# Mutating a minibinder against the MGS-like domain of carbamoyl phosphate synthase

The target is the MGS-like domain of the carbamoyl phosphate synthase large chain from Oenococcus oeni.

Target sequence: FKVHEHGNVLFTIADRDKKEALALAKRFDELGYVLWATAGTSSFLHENHLPVRQLGKISEDQLNPVTAMRQGKLQIVINRLKTDEPLESDGRAIRAAAIENGVPLFTSLDTVAAFLQVLESRSFNVSAINKGDKS

Starting binder sequence: SRRRRLRRRSDGIEFEIELDGDNVHARARAPDGEEFKARFRVESEEHFYEIVPDFFQLVRMIVEERRRRRQ

Modelled complex:
Amino acid sequence: FKVHEHGNVLFTIADRDKKEALALAKRFDELGYVLWATAGTSSFLHENHLPVRQLGKISEDQLNPVTAMRQGKLQIVINRLKTDEPLESDGRAIRAAAIENGVPLFTSLDTVAAFLQVLESRSFNVSAINKGDKS
Amino acid sequence: SRRRRLRRRSDGIEFEIELDGDNVHARARAPDGEEFKARFRVESEEHFYEIVPDFFQLVRMIVEERRRRRQ
């Protein structure tokens, strides 16, 4: 039983973060999510034997991350930009489109890991709920 | 030794996120009184500000899913 069974998750991950994202992508796959990615991220995940589907470039392809979000096809966007990401990069446009279209967006892999833990355990730290009345 | 505290209310959820040194203590209370807690370790103030909006999103998604299940 999965919370977002058959959901579409888009990964757009800067090179330095791809190895960490791979571990998270494997966990989404195990939960039954359909993995989508942009070219560089798609190649990396495919080389690591994950069933990933590729979305095209925003300026060139009709089916790209922005149009997919406008069509309601993506349920989660995981977007990691590199340091000094160009202002007109696809990565920035994807982040802006997620916000504009109200698509759940994660920009920290730490929070993605926390989200996965909740989905996998179906619990968000039960003992800490009792500690929440201390302050 | 960094210290920051953010409090916010959105969609009936009360959020409190505290940065203390390298540790982030994030809390949320749903409208039905259910509480959520997470702890993160950060390397910079920039890293902390990446976690803040993500945590809001994470909690909203979980609260919405739990409401659907109660129906």

All structures and binding effects described here are computed predictions, not measurements.

## Step 1: E65->I

E65, on the binder's helix, has no lasting contact with the target. Would E65->I hurt the binder's predicted grip?

No, it would improve it. I65 rests against target F115, probably because a branched hydrocarbon suits an aromatic ring better than a charged carboxylate does. The mutation is carried forward.

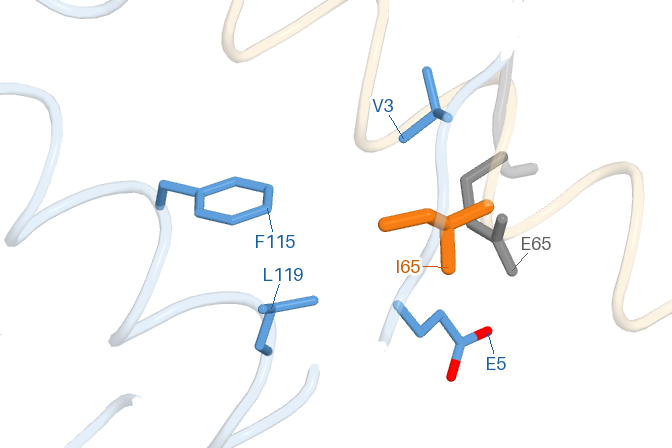
E65->I near target V3, E5, F115 and L119, with the old side chain gray, the new one orange and target residues blue. These views use one predicted model apiece and draw its polar contacts as dashes; the discussion ignores those that don't recur across predictions.

## Step 2: A38->L and E43->Q

A38, on the binder's fourth strand, grazes target V126, while loop residue E43 makes no regular contact. How would predicted binding shift with A38->L and E43->Q?

It would likely weaken sharply, so both are dropped. L38 presses against V126 and Q43 stays unengaged, but binder K37 loses its backbone hydrogen bonds to target F124 and V126. The bulkier leucine may disturb the strand, though neither mutation is tried alone.

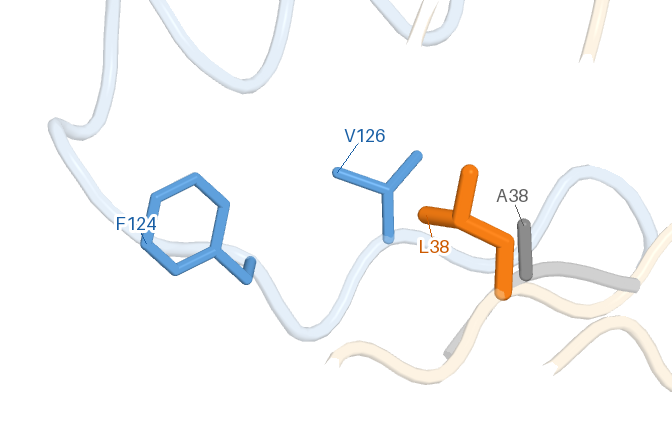
A38->L with target F124 and V126.

## Step 3: E50->Y

E50, on the binder's helix, forms a salt bridge with target R80. Does E50->Y leave predicted binding intact?

No, it impairs it severely and is discarded. Y50 lies against target R95 and T107, and the binder shifts. Binder E43 now pairs with R80, evidently without making up the loss. A neutral ring seems a poor substitute for a well-placed negative charge.

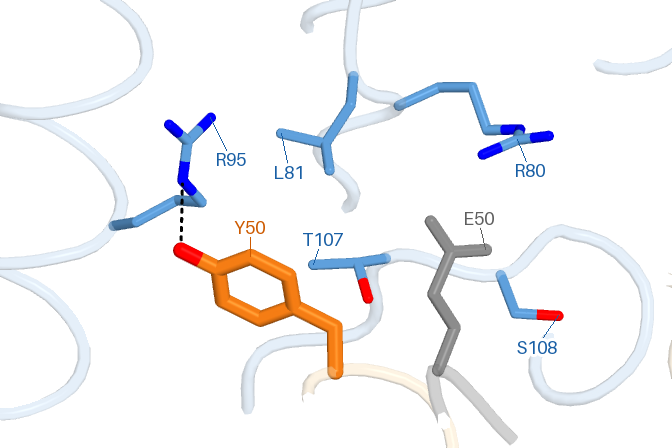
E50->Y with target R80, R95, T107 and S108.

## Step 4: A38->H and I51->H

The binder's A38 brushes target V126, and its helix residue I51 sits against target T111. Is predicted binding gained or reduced with A38->H and I51->H?

Greatly reduced, and neither is kept. In a shifted pose, H38 only skims target D110, T111, A114 and I129, while H51 meets S108. Polar rings may fit badly where nonpolar side chains were, but the blame cannot be assigned to either one.

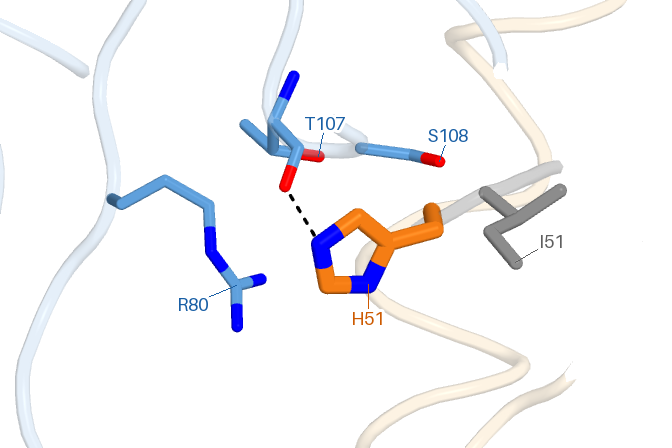
I51->H with target R80, T107 and S108, the old binder laid onto the new pose.

## Step 5: F55->M

F55, on the binder's helix, makes only slight contact with target T111. Would F55->M hurt the modelled grip?

Yes, it would weaken it drastically, leaving no reliable bound arrangement, and F55 stays. So slight a contact does not explain the result. The ring may instead support the binder's own fold.

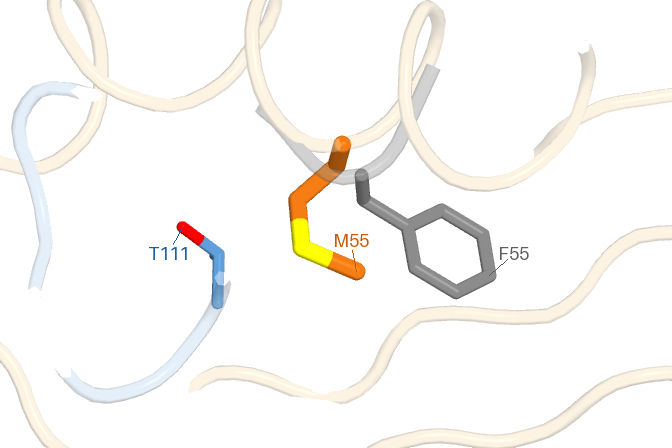
F55->M with target T111.

## Step 6: V42->S

V42, in a binder loop, has no persistent target contact. How would predicted binding shift with V42->S?

It would probably not shift, and the mutation is not adopted. S42 is equally unengaged, although binder F40 loses touch with target A128. This position apparently tolerates a small polar side chain.

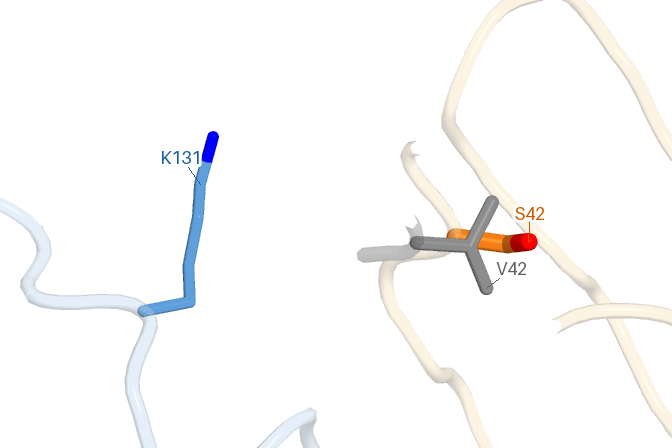
V42->S with target K131.

## Step 7: R68->Q

R68, late in the binder's helix, holds no steady contact with the target. Does R68->Q leave computed binding intact?

No, it impairs it, so R68 remains. Q68 hydrogen-bonds to the backbone of target V3, but the binder moves, and its E34, F36 and K37 lose their hold on target F124. The new bond may favor a poorer overall placement.

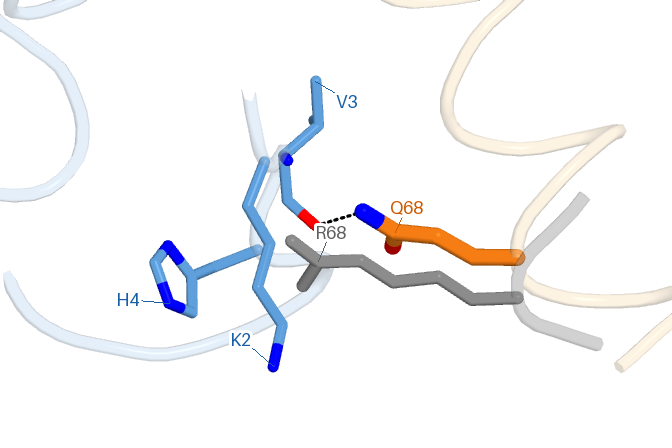
R68->Q with target K2, V3 and H4.

## Step 8: E34->R and K37->V

On the binder's fourth strand, E34 leans on target F124, and K37 makes backbone hydrogen bonds with F124 and V126. Is predicted binding gained or reduced with E34->R and K37->V?

Neither; it is about the same, and the pair is left out. R34 still meets F124, while V37 only brushes target V126 and S127. Binder R39 also loses backbone bonds to target V126 and A128. This strand pairing therefore seems dispensable, and its loss alone may not explain the earlier setbacks.

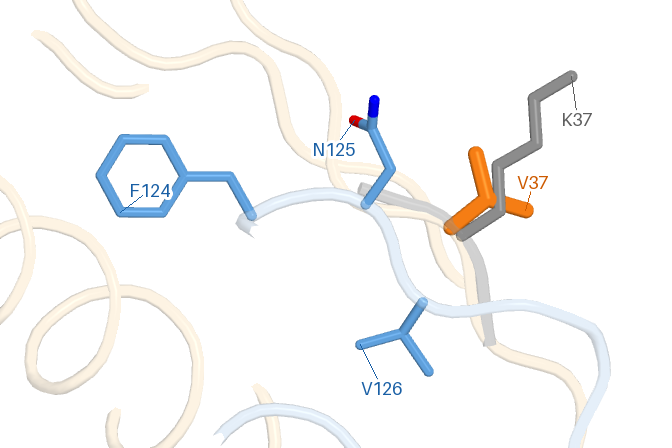
K37->V with target F124, N125 and V126.

## Step 9: Q57->R

Q57, on the binder's helix, rests on P104 in a target loop. Would Q57->R hurt the predicted grip?

Yes, it would weaken it greatly, and it is rejected. R57 contacts target L105 instead, and backbone bonds from binder K37 and R39 to the target disappear. A long, charged side chain probably fits poorly against this nonpolar stretch.

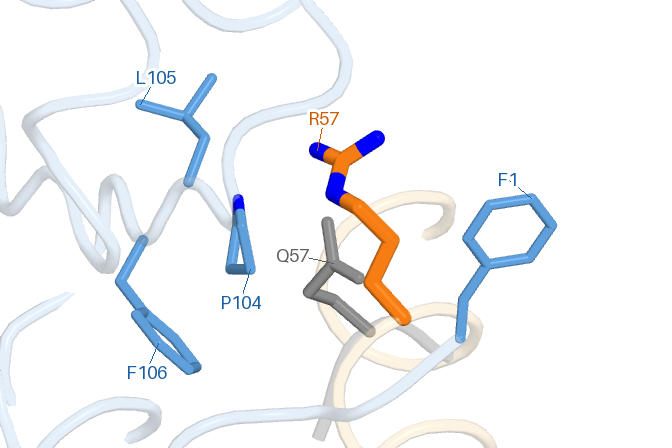
Q57->R with target P104, L105 and F106.

## Step 10: D54->E

D54, on the binder's helix, lies against target F106 and T111. It hydrogen-bonds to the backbone of T107 and S108 and to the side chains of T107 and T111. How would modelled binding shift with D54->E?

It would likely weaken a great deal, so D54 stays. E54 keeps the same hydrogen-bond partners, but the binder shifts and its F36 leaves target F124. Glutamate is one carbon longer, so satisfying those partners probably pushes the rest of the binder out of place.

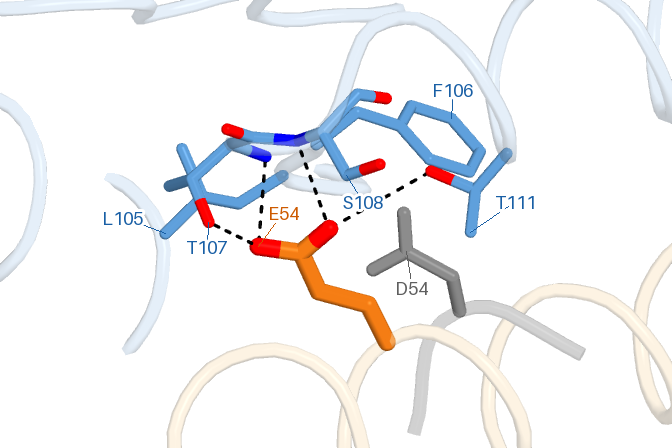
D54->E with target F106, T107, S108 and T111.

## Step 11: M61->G

M61, on the binder's helix, nestles among target I76, P104, F106 and F115. Does M61->G leave predicted binding intact?

No, the damage is severe, and the mutation is discarded. The variant cannot be placed dependably on the target. Glycine has no side chain to fill this hydrophobic site, and it may also destabilize the helix.

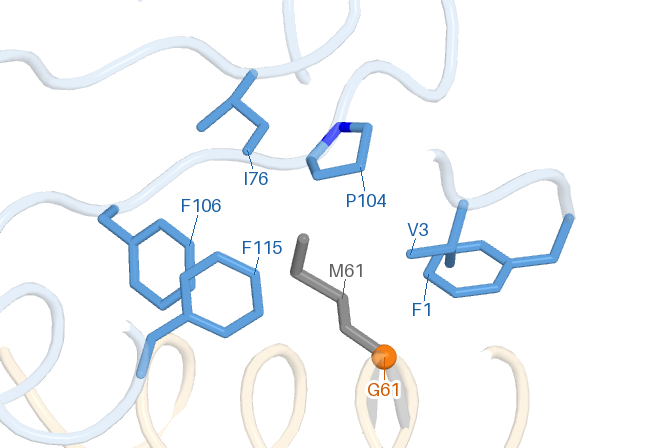
M61->G with target I76, P104, F106 and F115, the variant laid onto the earlier design's pose.

## Step 12: F40->H

F40, on the binder's fourth strand, covers target D110, T111, A114 and A128. Is predicted binding gained or reduced with F40->H?

Sharply reduced, with no trustworthy binding geometry, so F40 remains. Histidine is aromatic too, but its smaller, more polar ring probably cannot replace phenylalanine against the target helix.

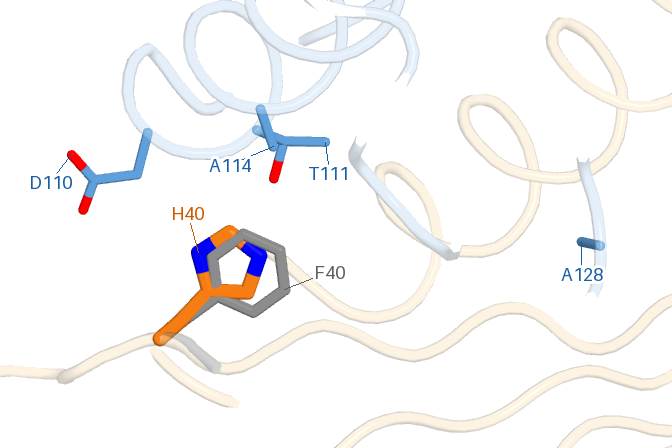
F40->H with target D110, T111, A114 and A128.

## Step 13: F40->Y

The binder's F40 again starts against target D110, T111, A114 and A128. Would F40->Y hurt the modelled grip?

Yes, it would weaken it greatly, and this too is dropped. The binder shifts, leaving Y40 in faint contact with T111. The added hydroxyl may lack room or a partner. Together with the histidine result, this suggests a snug site that prefers a nonpolar ring.

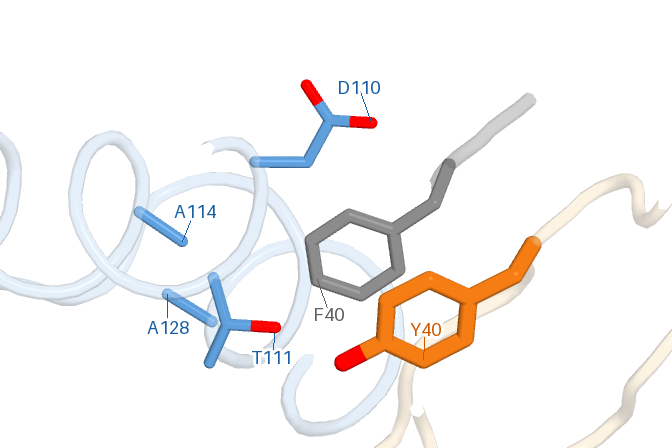
F40->Y with target D110, T111, A114 and A128.

## Step 14: L58->M

L58, on the binder's helix, sits against target F106, A114 and F115. How would predicted binding shift with L58->M?

It would probably strengthen, and M58 joins I65 in the best design so far. Methionine keeps those neighbors and also reaches target T111, perhaps because its flexible, unbranched chain follows the surface better. The gain comes even though binder I51 loses contact with T111 and binder D54 loses its hydrogen bond to it.

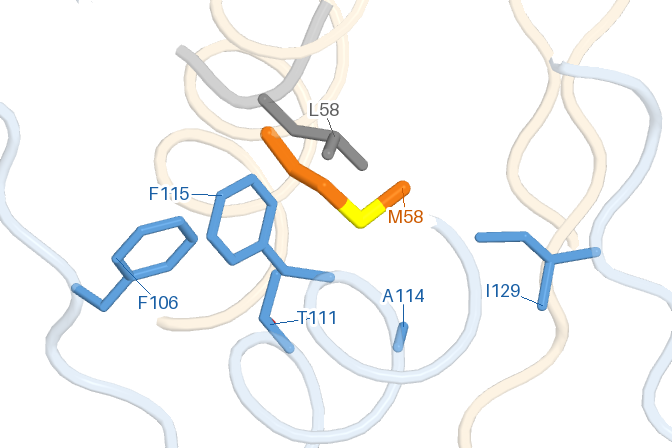
L58->M with target F106, T111, A114 and F115.

## Step 15: E34->Q

In the best design so far, strand residue E34 only grazes target N125 and V126. Does E34->Q leave predicted binding intact?

Yes, essentially untouched, and it is not carried forward. Q34 settles against target F124 without a clear benefit. As step 8 also suggests, charge at this position seems to matter little.

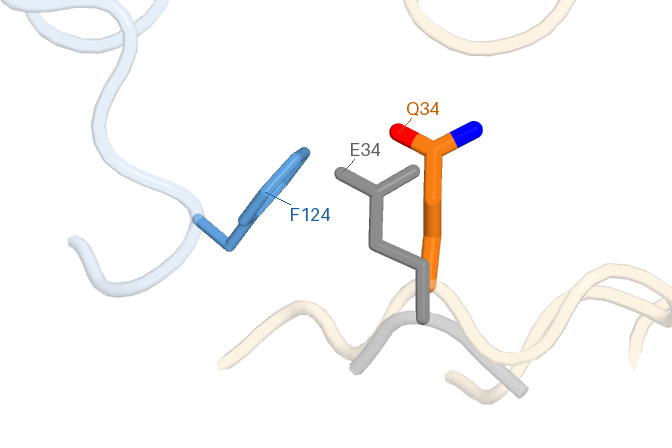
E34->Q with target F124, the old binder laid onto the new pose.

## Step 16: E35->L

E35, on the binder's fourth strand, lightly touches target V126 and S127. Is computed binding gained or reduced with E35->L?

Heavily reduced, so E35 stays. L35 merely skims target F124, and the binder shifts, bringing its F36 against target V118. These contacts do not explain so large a loss.

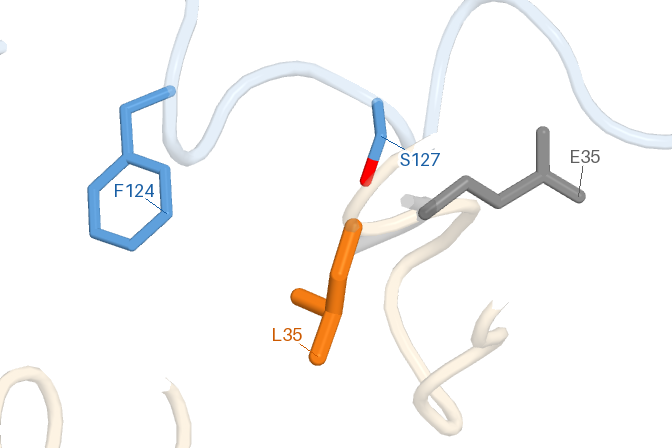
E35->L with target F124 and S127, the old binder laid onto the new pose.

## Step 17: K37->N

Binder strand residue K37 now just brushes target I129. Would K37->N hurt the predicted grip?

No, binding should hold steady, and the best design so far is unchanged. N37 has no lasting target contact. With valine also tolerated in step 8, this side chain probably contributes little.

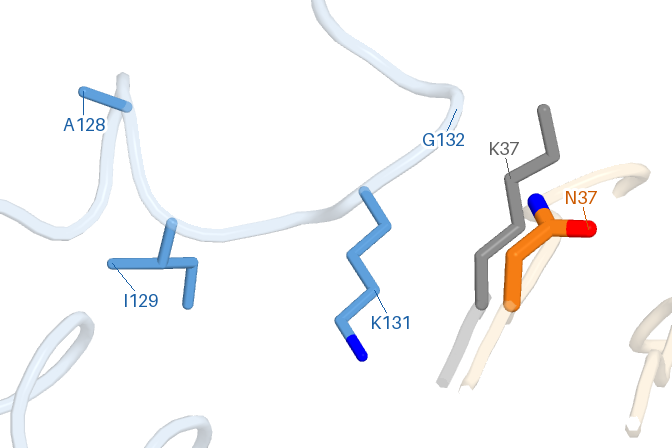
K37->N with target A128, I129, K131 and G132.

## Step 18: Q57->T and I62->L

On the binder's helix, Q57 rests on target P104, and I62 on target F115 and V118. How would predicted binding shift with Q57->T and I62->L?

It would probably strengthen, and both are kept. T57 touches target F106 as well as P104, L62 extends its reach to L119 and F124, and binder I65 gains contact with F115. Threonine's methyl group and leucine's different branching plausibly improve the nonpolar fit, though their separate contributions are unknown.

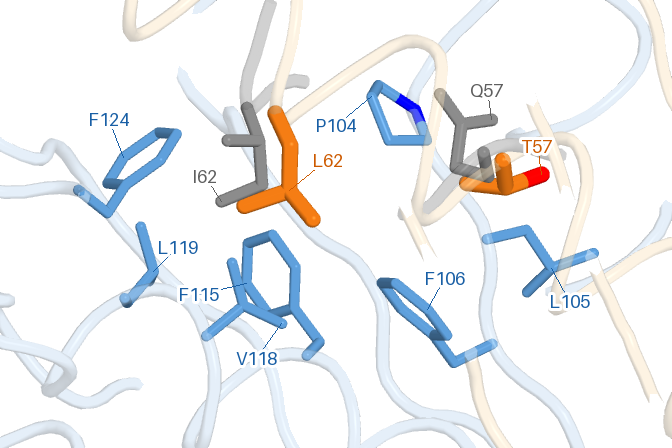
Q57->T and I62->L with target P104, F106, F115, V118, L119 and F124.

## Step 19: I65->S

I65, on the binder's helix, now lies against target F115, L119 and F124. Does I65->S leave predicted binding intact?

No, it impairs it, and I65 is retained. S65 makes no steady contact, and the binder shifts. Like the original glutamate, serine probably lacks the hydrophobic surface this patch favors.

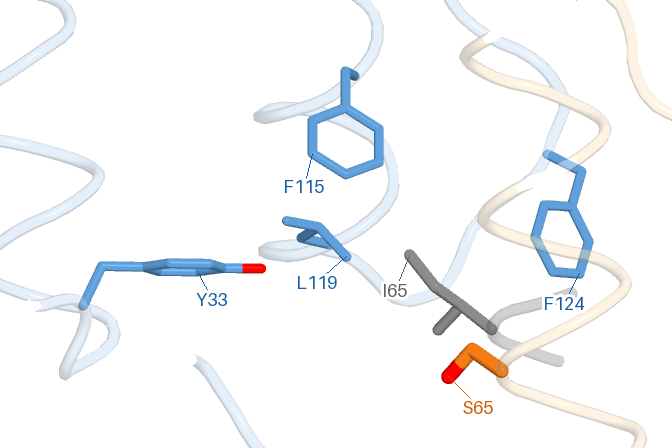
I65->S with target F115, L119 and F124.

## The best design overall

The best design is the one from step 18, carrying Q57->T, L58->M, I62->L and E65->I. It is predicted to bind far better than the starting binder, and its interface is modelled with confidence.

Final binder sequence: SRRRRLRRRSDGIEFEIELDGDNVHARARAPDGEEFKARFRVESEEHFYEIVPDFFTMVRMLVEIRRRRRQ

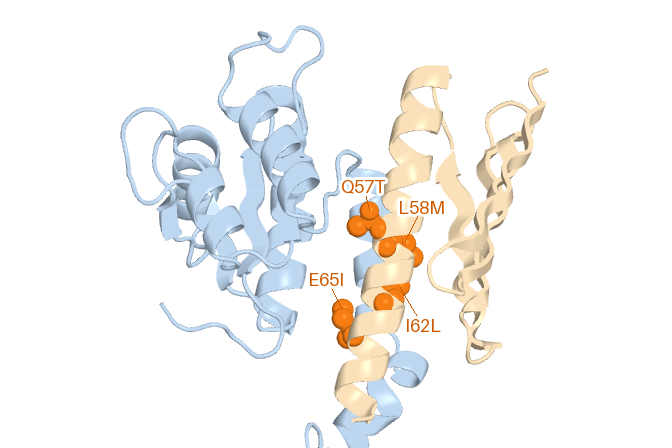
The whole final complex, with the target pale blue, the binder pale orange and the side chains that differ from the start as orange spheres.

## What this target wants from a binder

The predictions favor a helix with a continuous hydrophobic face. Binder M58 and M61 cover target F106 and F115, while L62 and I65 extend that face to L119 and F124. Compact T57 appears to suit target P104 and F106, although it is tried only alongside L62. From the strand, binder position 40 favors phenylalanine against target D110, T111 and A114.

The favored polar contacts are precise: a short aspartate at binder position 54 for the target's T107 and S108 loop, and a glutamate at 50 for target R80. Binder H47 and R69 also hydrogen-bond to target D110 and N125, respectively, and binder R66 rests on target F124, but these three are untested.

The predictions argue against more polar rings at binder position 40, a longer acid at 54, arginine at 57, glycine at 61 and small polar or acidic residues at 65. Positions 34, 37 and 42 tolerate the substitutions tried. Little contact is no guarantee of freedom, however, since replacing binder E35, F55 or R68 weakens predicted binding.